Biochemist: The target is calcium and integrin binding 1, with this sequence: MGTTASQLGKADLSEYQELTFLTKQEILLAHKRFTELLPKEEKNSTNARVPMTKILTLPELKSNPFKERICLVFSTTNPNDGSFSFDDFLDFLSAFSDSATLEIKSHYAFRIFDFDNDGTLSCGDLEKLVDCLTYESEDSRLTTEEMRQLITNILEESDIDKDGTVNLSEFQHVISRSPDFVSSFKIVL

The starting minibinder is: GREELIRREKEVIMAIFYFIIRAFLYVNTDDPSLPLTDEEVEQQFYQEADDLIQEFKELLRLLNQ

Backbone model:
């Protein structure tokens, strides 16, 4: 689709509404926000992309410890530079919308947590997640043995087939038991 | 007893895991009485994480007695 960043026609709006969980009003607001993030020279370019450095400044993301991972998961560049086309930006907002299902949200959460992109959550991935909680305070630090115990216990509760990792199905099963996940996995512009 | 400590430990471990998962979207709601700043949101997040971690550490100590 060759939509310029400064233009969003009625046909484009209907197509985006069919492809996302977003309302027409949300798509129009997303277009405004996307255009504001673009460098001035890019605002009239076909297929303009917002660089990751600008995406990370969004108030909705800047406090999120996984903000870089979010950019990498939703970016469609190859090699991956974390930049967003408007389509990427809409897919990002769609996944975080109230209308997205638990299945969709948990799939993206899994990809965000899969730091090495190998299709499973390893002990190393889980350690990195716990480290995100504790990097600001030495008093919160876990000893090596405490970390090992925590990760072992997470795996005992979530690794149904006992292969030492958490696959997508196991992750989605754990998430389905969390009443707060769907409401937490939300961004409102 | 020991059974209660083990059950409590599992609850705290899953609360930590669910809290990590929630970290994506700690969005300050627009409470008209008192909005939180970005620093206050971040501080509250890490305080909640620390509270869970300290409870886990204490349960580990009790189970190892």

All structures and binding changes here are computational predictions, not experimental observations.

The first step makes the binder substitutions M14H, F19I, R22K and F24L in helix 1. On the target, M14 touches E157, F19 touches L133, R22 pairs with D180, and F24 sits among F66, I70, I112, F113 and F185. What happens?

Structural biologist: Predicted affinity is about the same, so the starting design stays. H14 hydrogen-bonds to target E157, I19 loses steady contact, K22 keeps the salt bridge, and L24 meets target F66, F113, L129 and C132. Gains and losses may cancel.

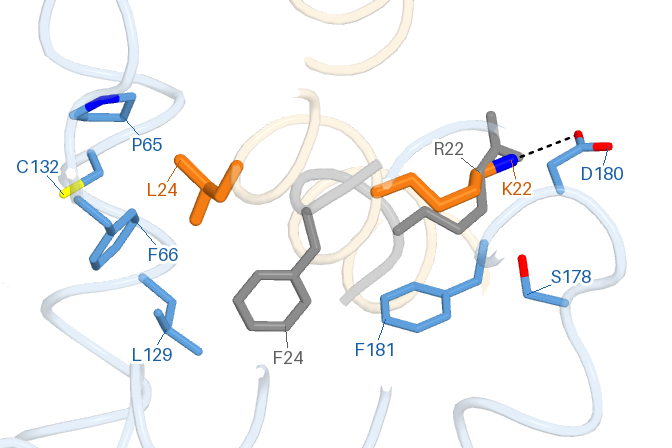
F24L and R22K near target F66, L129, C132 and D180, with the old binder overlaid on the new pose, old side chains gray, new ones orange and target residues blue. Only one of the repeated predictions is pictured each time, with dashes for its possible hydrogen bonds; only those that persist from model to model count as bonds in the text.

Biochemist: What about F24A alone, taking the ring out of that hydrophobic cluster?

Structural biologist: The predicted effect is neutral, and it is not kept. A24 still touches target F66 and F113, and its backbone hydrogen-bonds to N64. The ring appears dispensable despite its contacts.

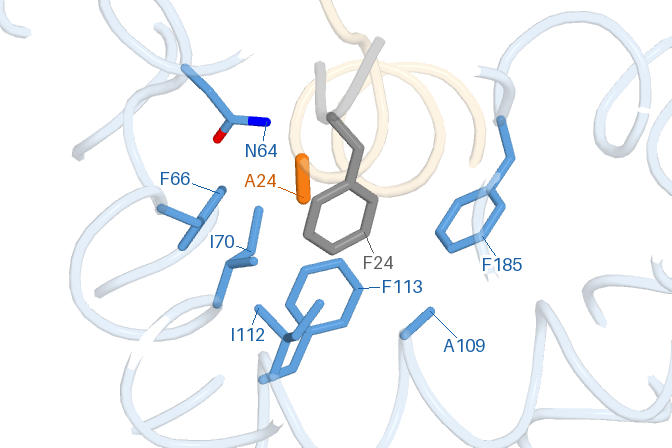
F24A beside target N64, F66 and F113.

Biochemist: In helix 1, I13 lies against target L150, N153 and I154. What does I13S do?

Structural biologist: Predicted affinity is much higher, making this the best design so far. S13 hydrogen-bonds to target N153. Nearby, binder M14 reaches target I154, binder F17 reaches L126, and binder K10 switches its salt bridge from E157 to E156. A small polar side chain probably suits the asparagine while letting the helix settle.

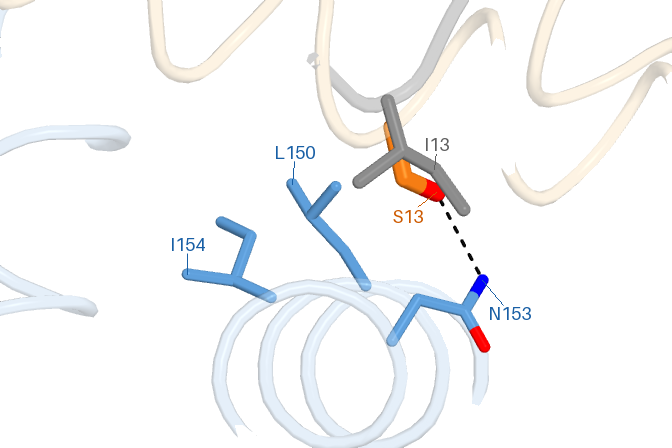
I13S beside target L150, N153 and I154.

Biochemist: In helix 2, D38 grazes target K62 and A49 touches target L133. How do D38P and A49H fare?

Structural biologist: They leave predicted affinity essentially unchanged and are set aside. P38 has no stable partner, while H49 spans target L133 and T134. Small packing losses along helix 1 may offset that extra reach.

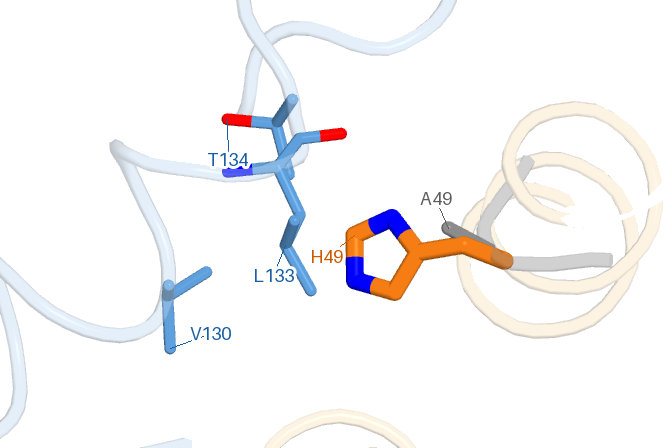
A49H beside target V130, L133 and T134.

Biochemist: Next come R22K, F24G, Y46F and A49F. R22 pairs with target D180 and F24 fills the cluster around target F66. In helix 2, Y46 and A49 touch target L133, with Y46 also reaching E136.

Structural biologist: The net predicted effect is neutral, so none is kept. K22 moves to target S184, G24 has only a backbone hydrogen bond to target N64, and F46 loses steady contact. F49 covers target L133 and T134, which may help compensate.

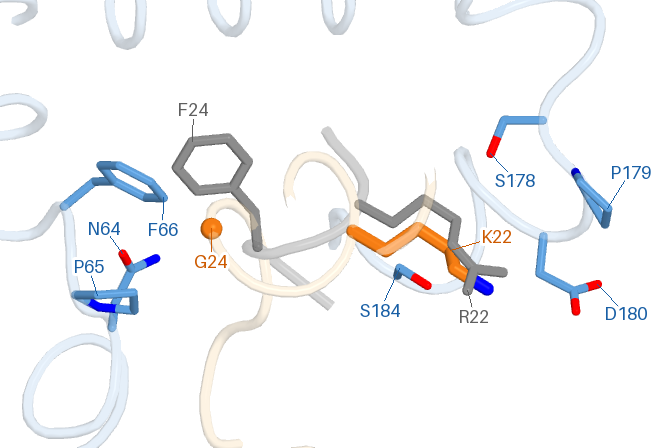
F24G and R22K near target N64, F66, D180 and S184, with the old binder overlaid on the new pose.

Biochemist: With S13 in place, what happens when F24A alone removes the ring from target F66, F113 and their neighbors?

Structural biologist: Again predicted affinity hardly moves, and F24 stays. A24 retains those contacts and bonds through its backbone to target N64, while binder L25 shifts from target S184 to A109. Local repacking may make up for the ring.

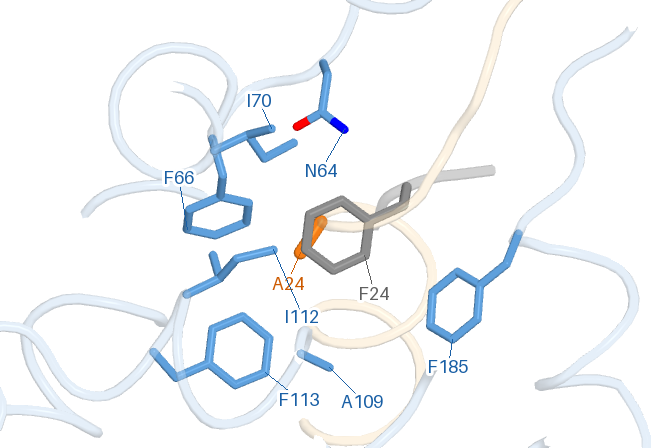
F24A near target N64, F66, A109 and F113.

Biochemist: And F19V, R22K, F45Y and L60Y? F19 and helix 2's F45 touch target L133, R22 pairs with target D180, and L60, late in helix 2, rests on target E146 and Q149.

Structural biologist: There is no clear change in predicted affinity, so I13S remains the only retained substitution. V19 and Y45 only brush the target, K22 preserves the salt bridge, and Y60 extends to target E145. Added surface at one site may balance looser packing elsewhere.

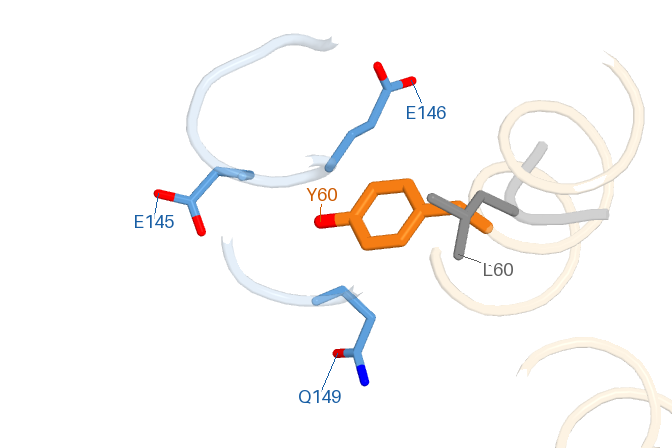
L60Y beside target E145, E146 and Q149.

Biochemist: What of S13W with K57H? S13 bonds to target N153. K57, in helix 2, bonds to the target backbone at D139 and R141 and lies against L142 and E146.

Structural biologist: The predicted effect is strongly negative, and both are dropped. The binder's placement is too uncertain to assign new contacts. Tryptophan may crowd a site that suits serine, but losing the long lysine could also matter.

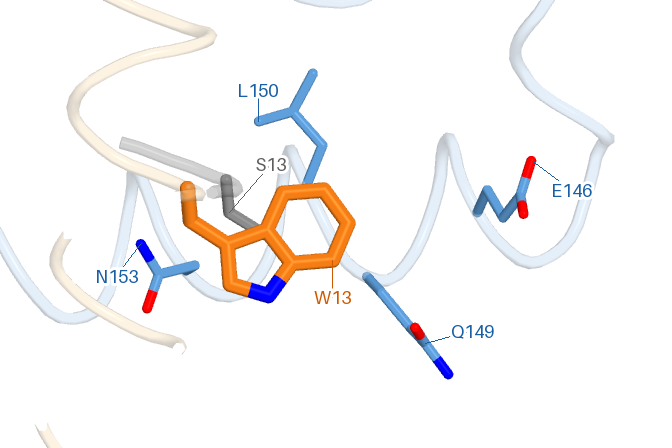
S13W near target Q149, L150 and N153.

Biochemist: The next step combines F24A, V27I, D38P and A49H. F24 occupies its hydrophobic cluster, loop residue V27 touches target I187, D38 skims target K62, and A49 meets target L133.

Structural biologist: Predicted affinity is higher, and this becomes the best design so far. A24 bonds through its backbone to target N64, and I27 lies against target E60, F92 and F96. P38 touches target K62 and makes a backbone hydrogen bond to S63. H49 hydrogen-bonds to target T134 and the V130 backbone.

F24A and the D38P and A49H pair are neutral separately, so V27I may contribute, or the substitutions may cooperate to reseat the binder. None can take sole credit.

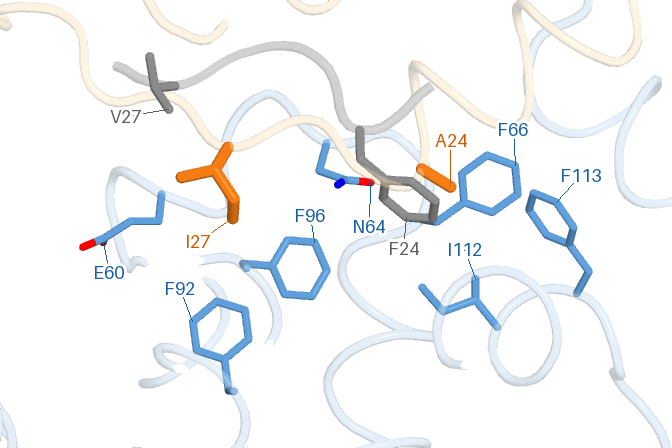
F24A and V27I near target E60, N64, F66, F92 and F96.

Biochemist: How about N28G and L60F? Loop residue N28 shares a backbone hydrogen bond with target E60, and binder L60 contacts target E146 and Q149.

Structural biologist: The predicted effect is positive, so both join the best design so far. G28 keeps the backbone bond, F60 adds target E145, and binder D30 now meets target P59. Glycine may ease the loop's turn, while the ring may cover more of the target side chains' carbon atoms. This step cannot separate the two.

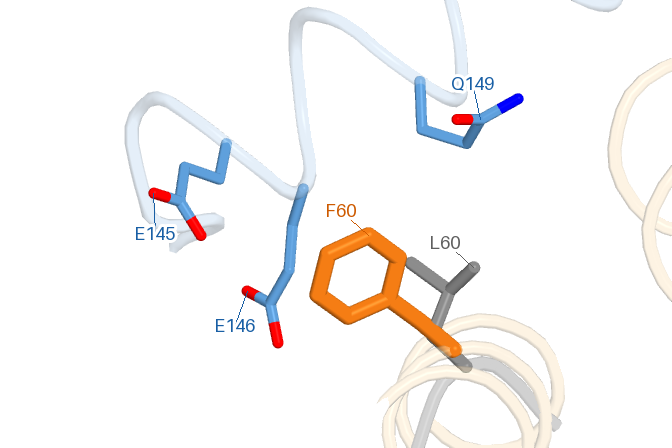
L60F beside target E145, E146 and Q149.

Biochemist: A23, in helix 1, touches target P65 and bonds through its backbone to N64. What does A23I give?

Structural biologist: Much the same predicted affinity, so alanine stays. I23 adds target F66, but binder L36 loses target L189, possibly an even trade.

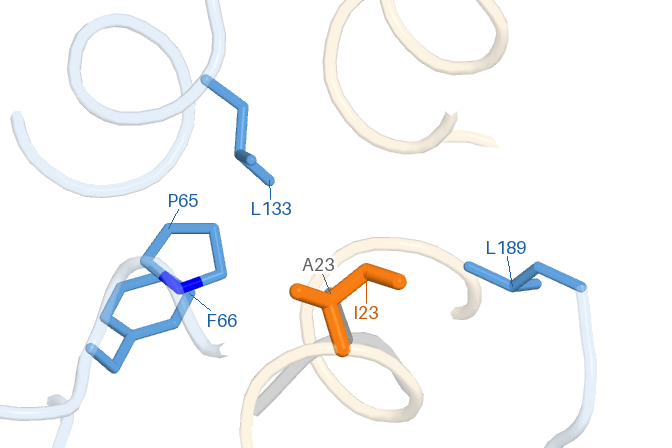
A23I near target P65, F66 and L189.

Biochemist: R22 now rests on target F181, and I27 on target E60 and F96. What follows from R22Y with I27V?

Structural biologist: Predicted affinity holds level, and neither is adopted. Y22 meets target V182, F185 and I187, while V27 keeps the isoleucine's partners. That suggests isoleucine is not essential here, although tyrosine could mask a loss.

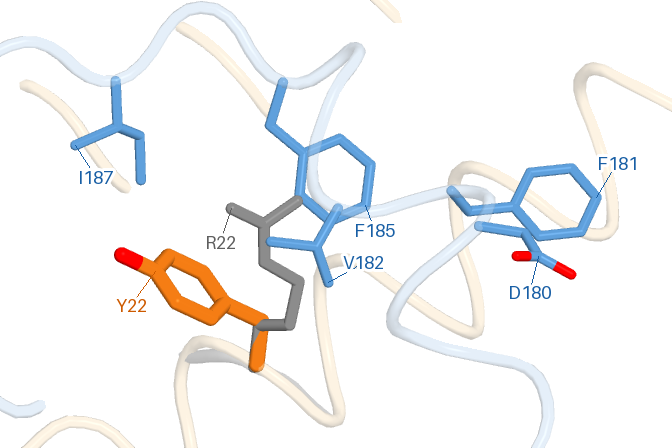
R22Y near target F181, V182, F185 and I187.

Biochemist: And Y18V, where the helix 1 tyrosine lies against target V174, S178 and F181?

Structural biologist: Its predicted effect is negligible, and Y18 remains. V18 touches only target S178, while binder M14 picks up V174, perhaps replacing some lost packing.

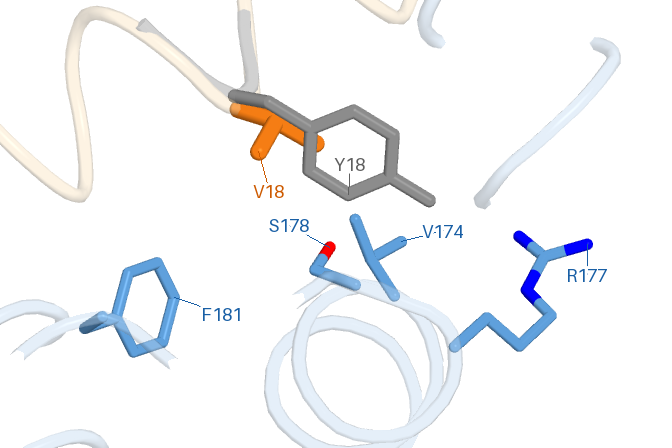
Y18V beside target V174, S178 and F181.

Biochemist: K10, in helix 1, forms a salt bridge with target E156. What about K10Y?

Structural biologist: Predicted affinity is similar, so lysine stays. Y10 lies along target N153, E156 and E157 and hydrogen-bonds to E157. These contacts seem to stand in for the charge pair.

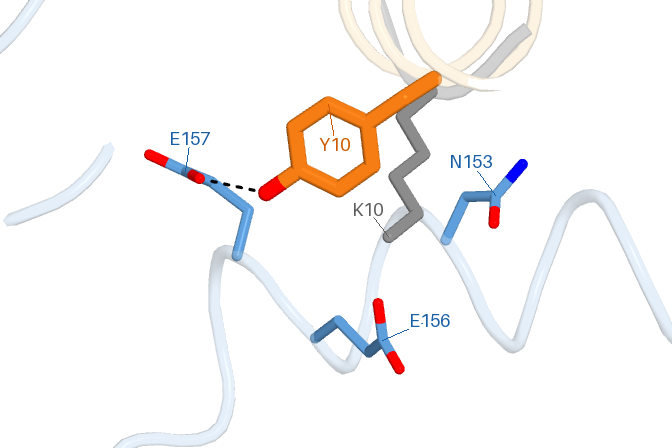
K10Y beside target N153, E156 and E157.

Biochemist: Now take E9L, Y18F, Y26E and P38Y. E9 in helix 1 hydrogen-bonds to target N153, and Y18 touches target V174, S178 and F181. The backbone of loop residue Y26 bonds to target N64, and P38 engages target K62 and S63.

Structural biologist: Predicted affinity is much lower, and the set is discarded. L9 touches target Q149, F18 loses target F181, E26 makes only glancing contacts, and Y38 meets target P59 and K62. The hydrogen bonds from binder positions 9, 26 and 38 disappear, as does the one between G28 and target E60. Disrupted polar anchoring is a plausible cause, but no single substitution can be blamed.

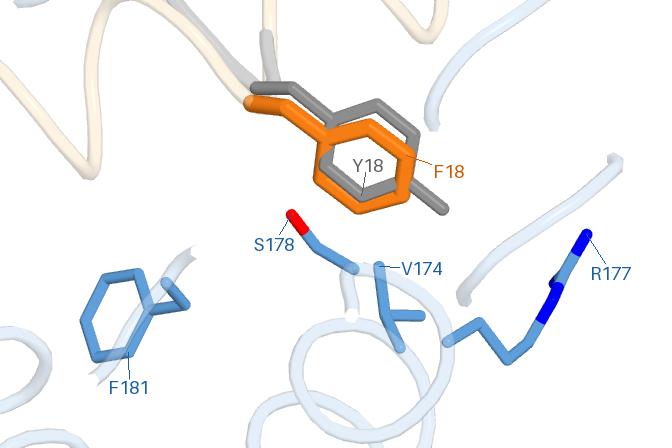
Y18F beside target V174, S178 and F181.

Biochemist: What do L25E and Q47F do? L25 ends helix 1 against target F96, K105 and A109, while Q47 in helix 2 hydrogen-bonds to target Y135.

Structural biologist: Together their predicted effect is neutral, and neither carries forward. E25 moves to target F185, F47 rests against target Y135, and binder H49 loses its bond to T134. The contacts do not explain why these losses are tolerated.

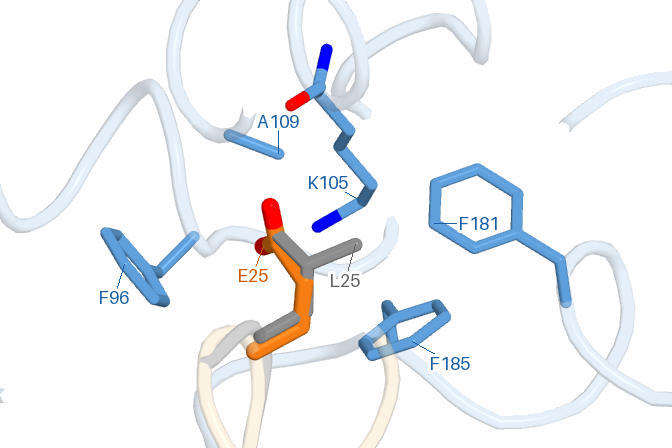
L25E near target F96, K105, A109 and F185.

Biochemist: And R22K with F60Y? R22 touches target F181, and F60 covers target E145, E146 and Q149.

Structural biologist: Predicted affinity stays about where it is, and the best design so far stands. Both new residues keep the same partners, as might be expected when the charge and the ring are preserved.

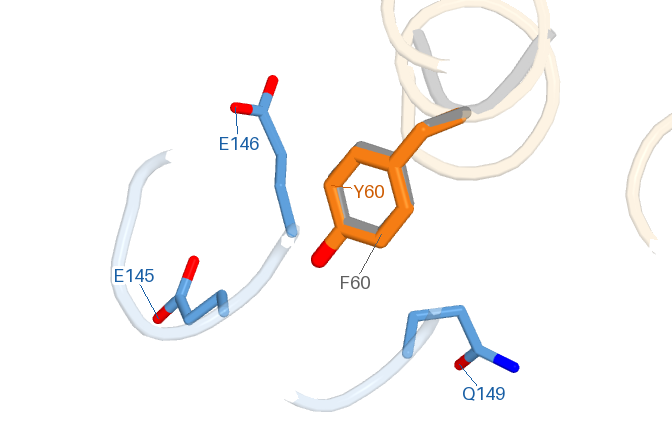
F60Y beside target E145, E146 and Q149.

Biochemist: Which design is best overall?

Structural biologist: The one carrying I13S, F24A, V27I, N28G, D38P, A49H and L60F. Its predicted affinity is much higher than the starting design's, and its interface is confidently modelled. Its sequence is: GREELIRREKEVSMAIFYFIIRAALYIGTDDPSLPLTPEEVEQQFYQEHDDLIQEFKELFRLLNQ

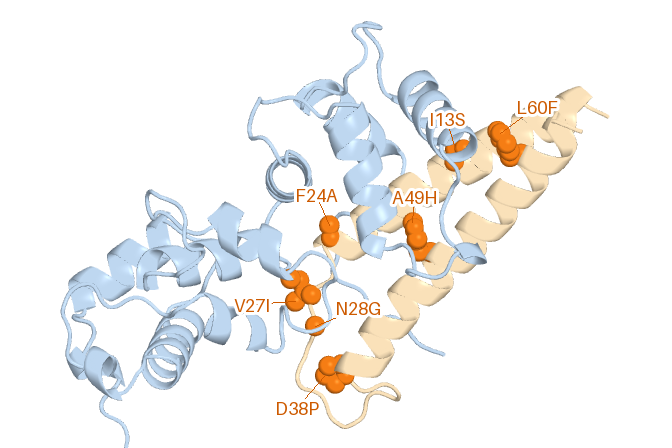
The final complex, with the target pale blue, the binder pale orange and side chains that differ from the start as orange spheres.

Biochemist: So what does this target want from a binder?

Structural biologist: Most clearly, the predictions favor a small polar residue at binder position 13, facing target N153. Hydrophobic F17, I20 and I21 form the binder's modelled core against target residues including F113, L129, I154 and F171, though none is varied here. Along helix 2, binder K57 bonds to the target's R141 backbone and pairs with E146.

As a group, the predictions favor alanine at binder position 24, a branched hydrophobic residue at 27, proline at 38 and a hydrogen-bonding histidine at 49. They also favor glycine at 28 together with an aromatic ring at 60. Positions 10, 18, 22 and 23 accept alternatives, and extra contacts there bring no clear predicted gain.

They disfavor a bulky residue at 13 combined with loss of the lysine at 57, and combinations that strip away hydrogen bonds to target N153 and the target's E60 to N64 loop.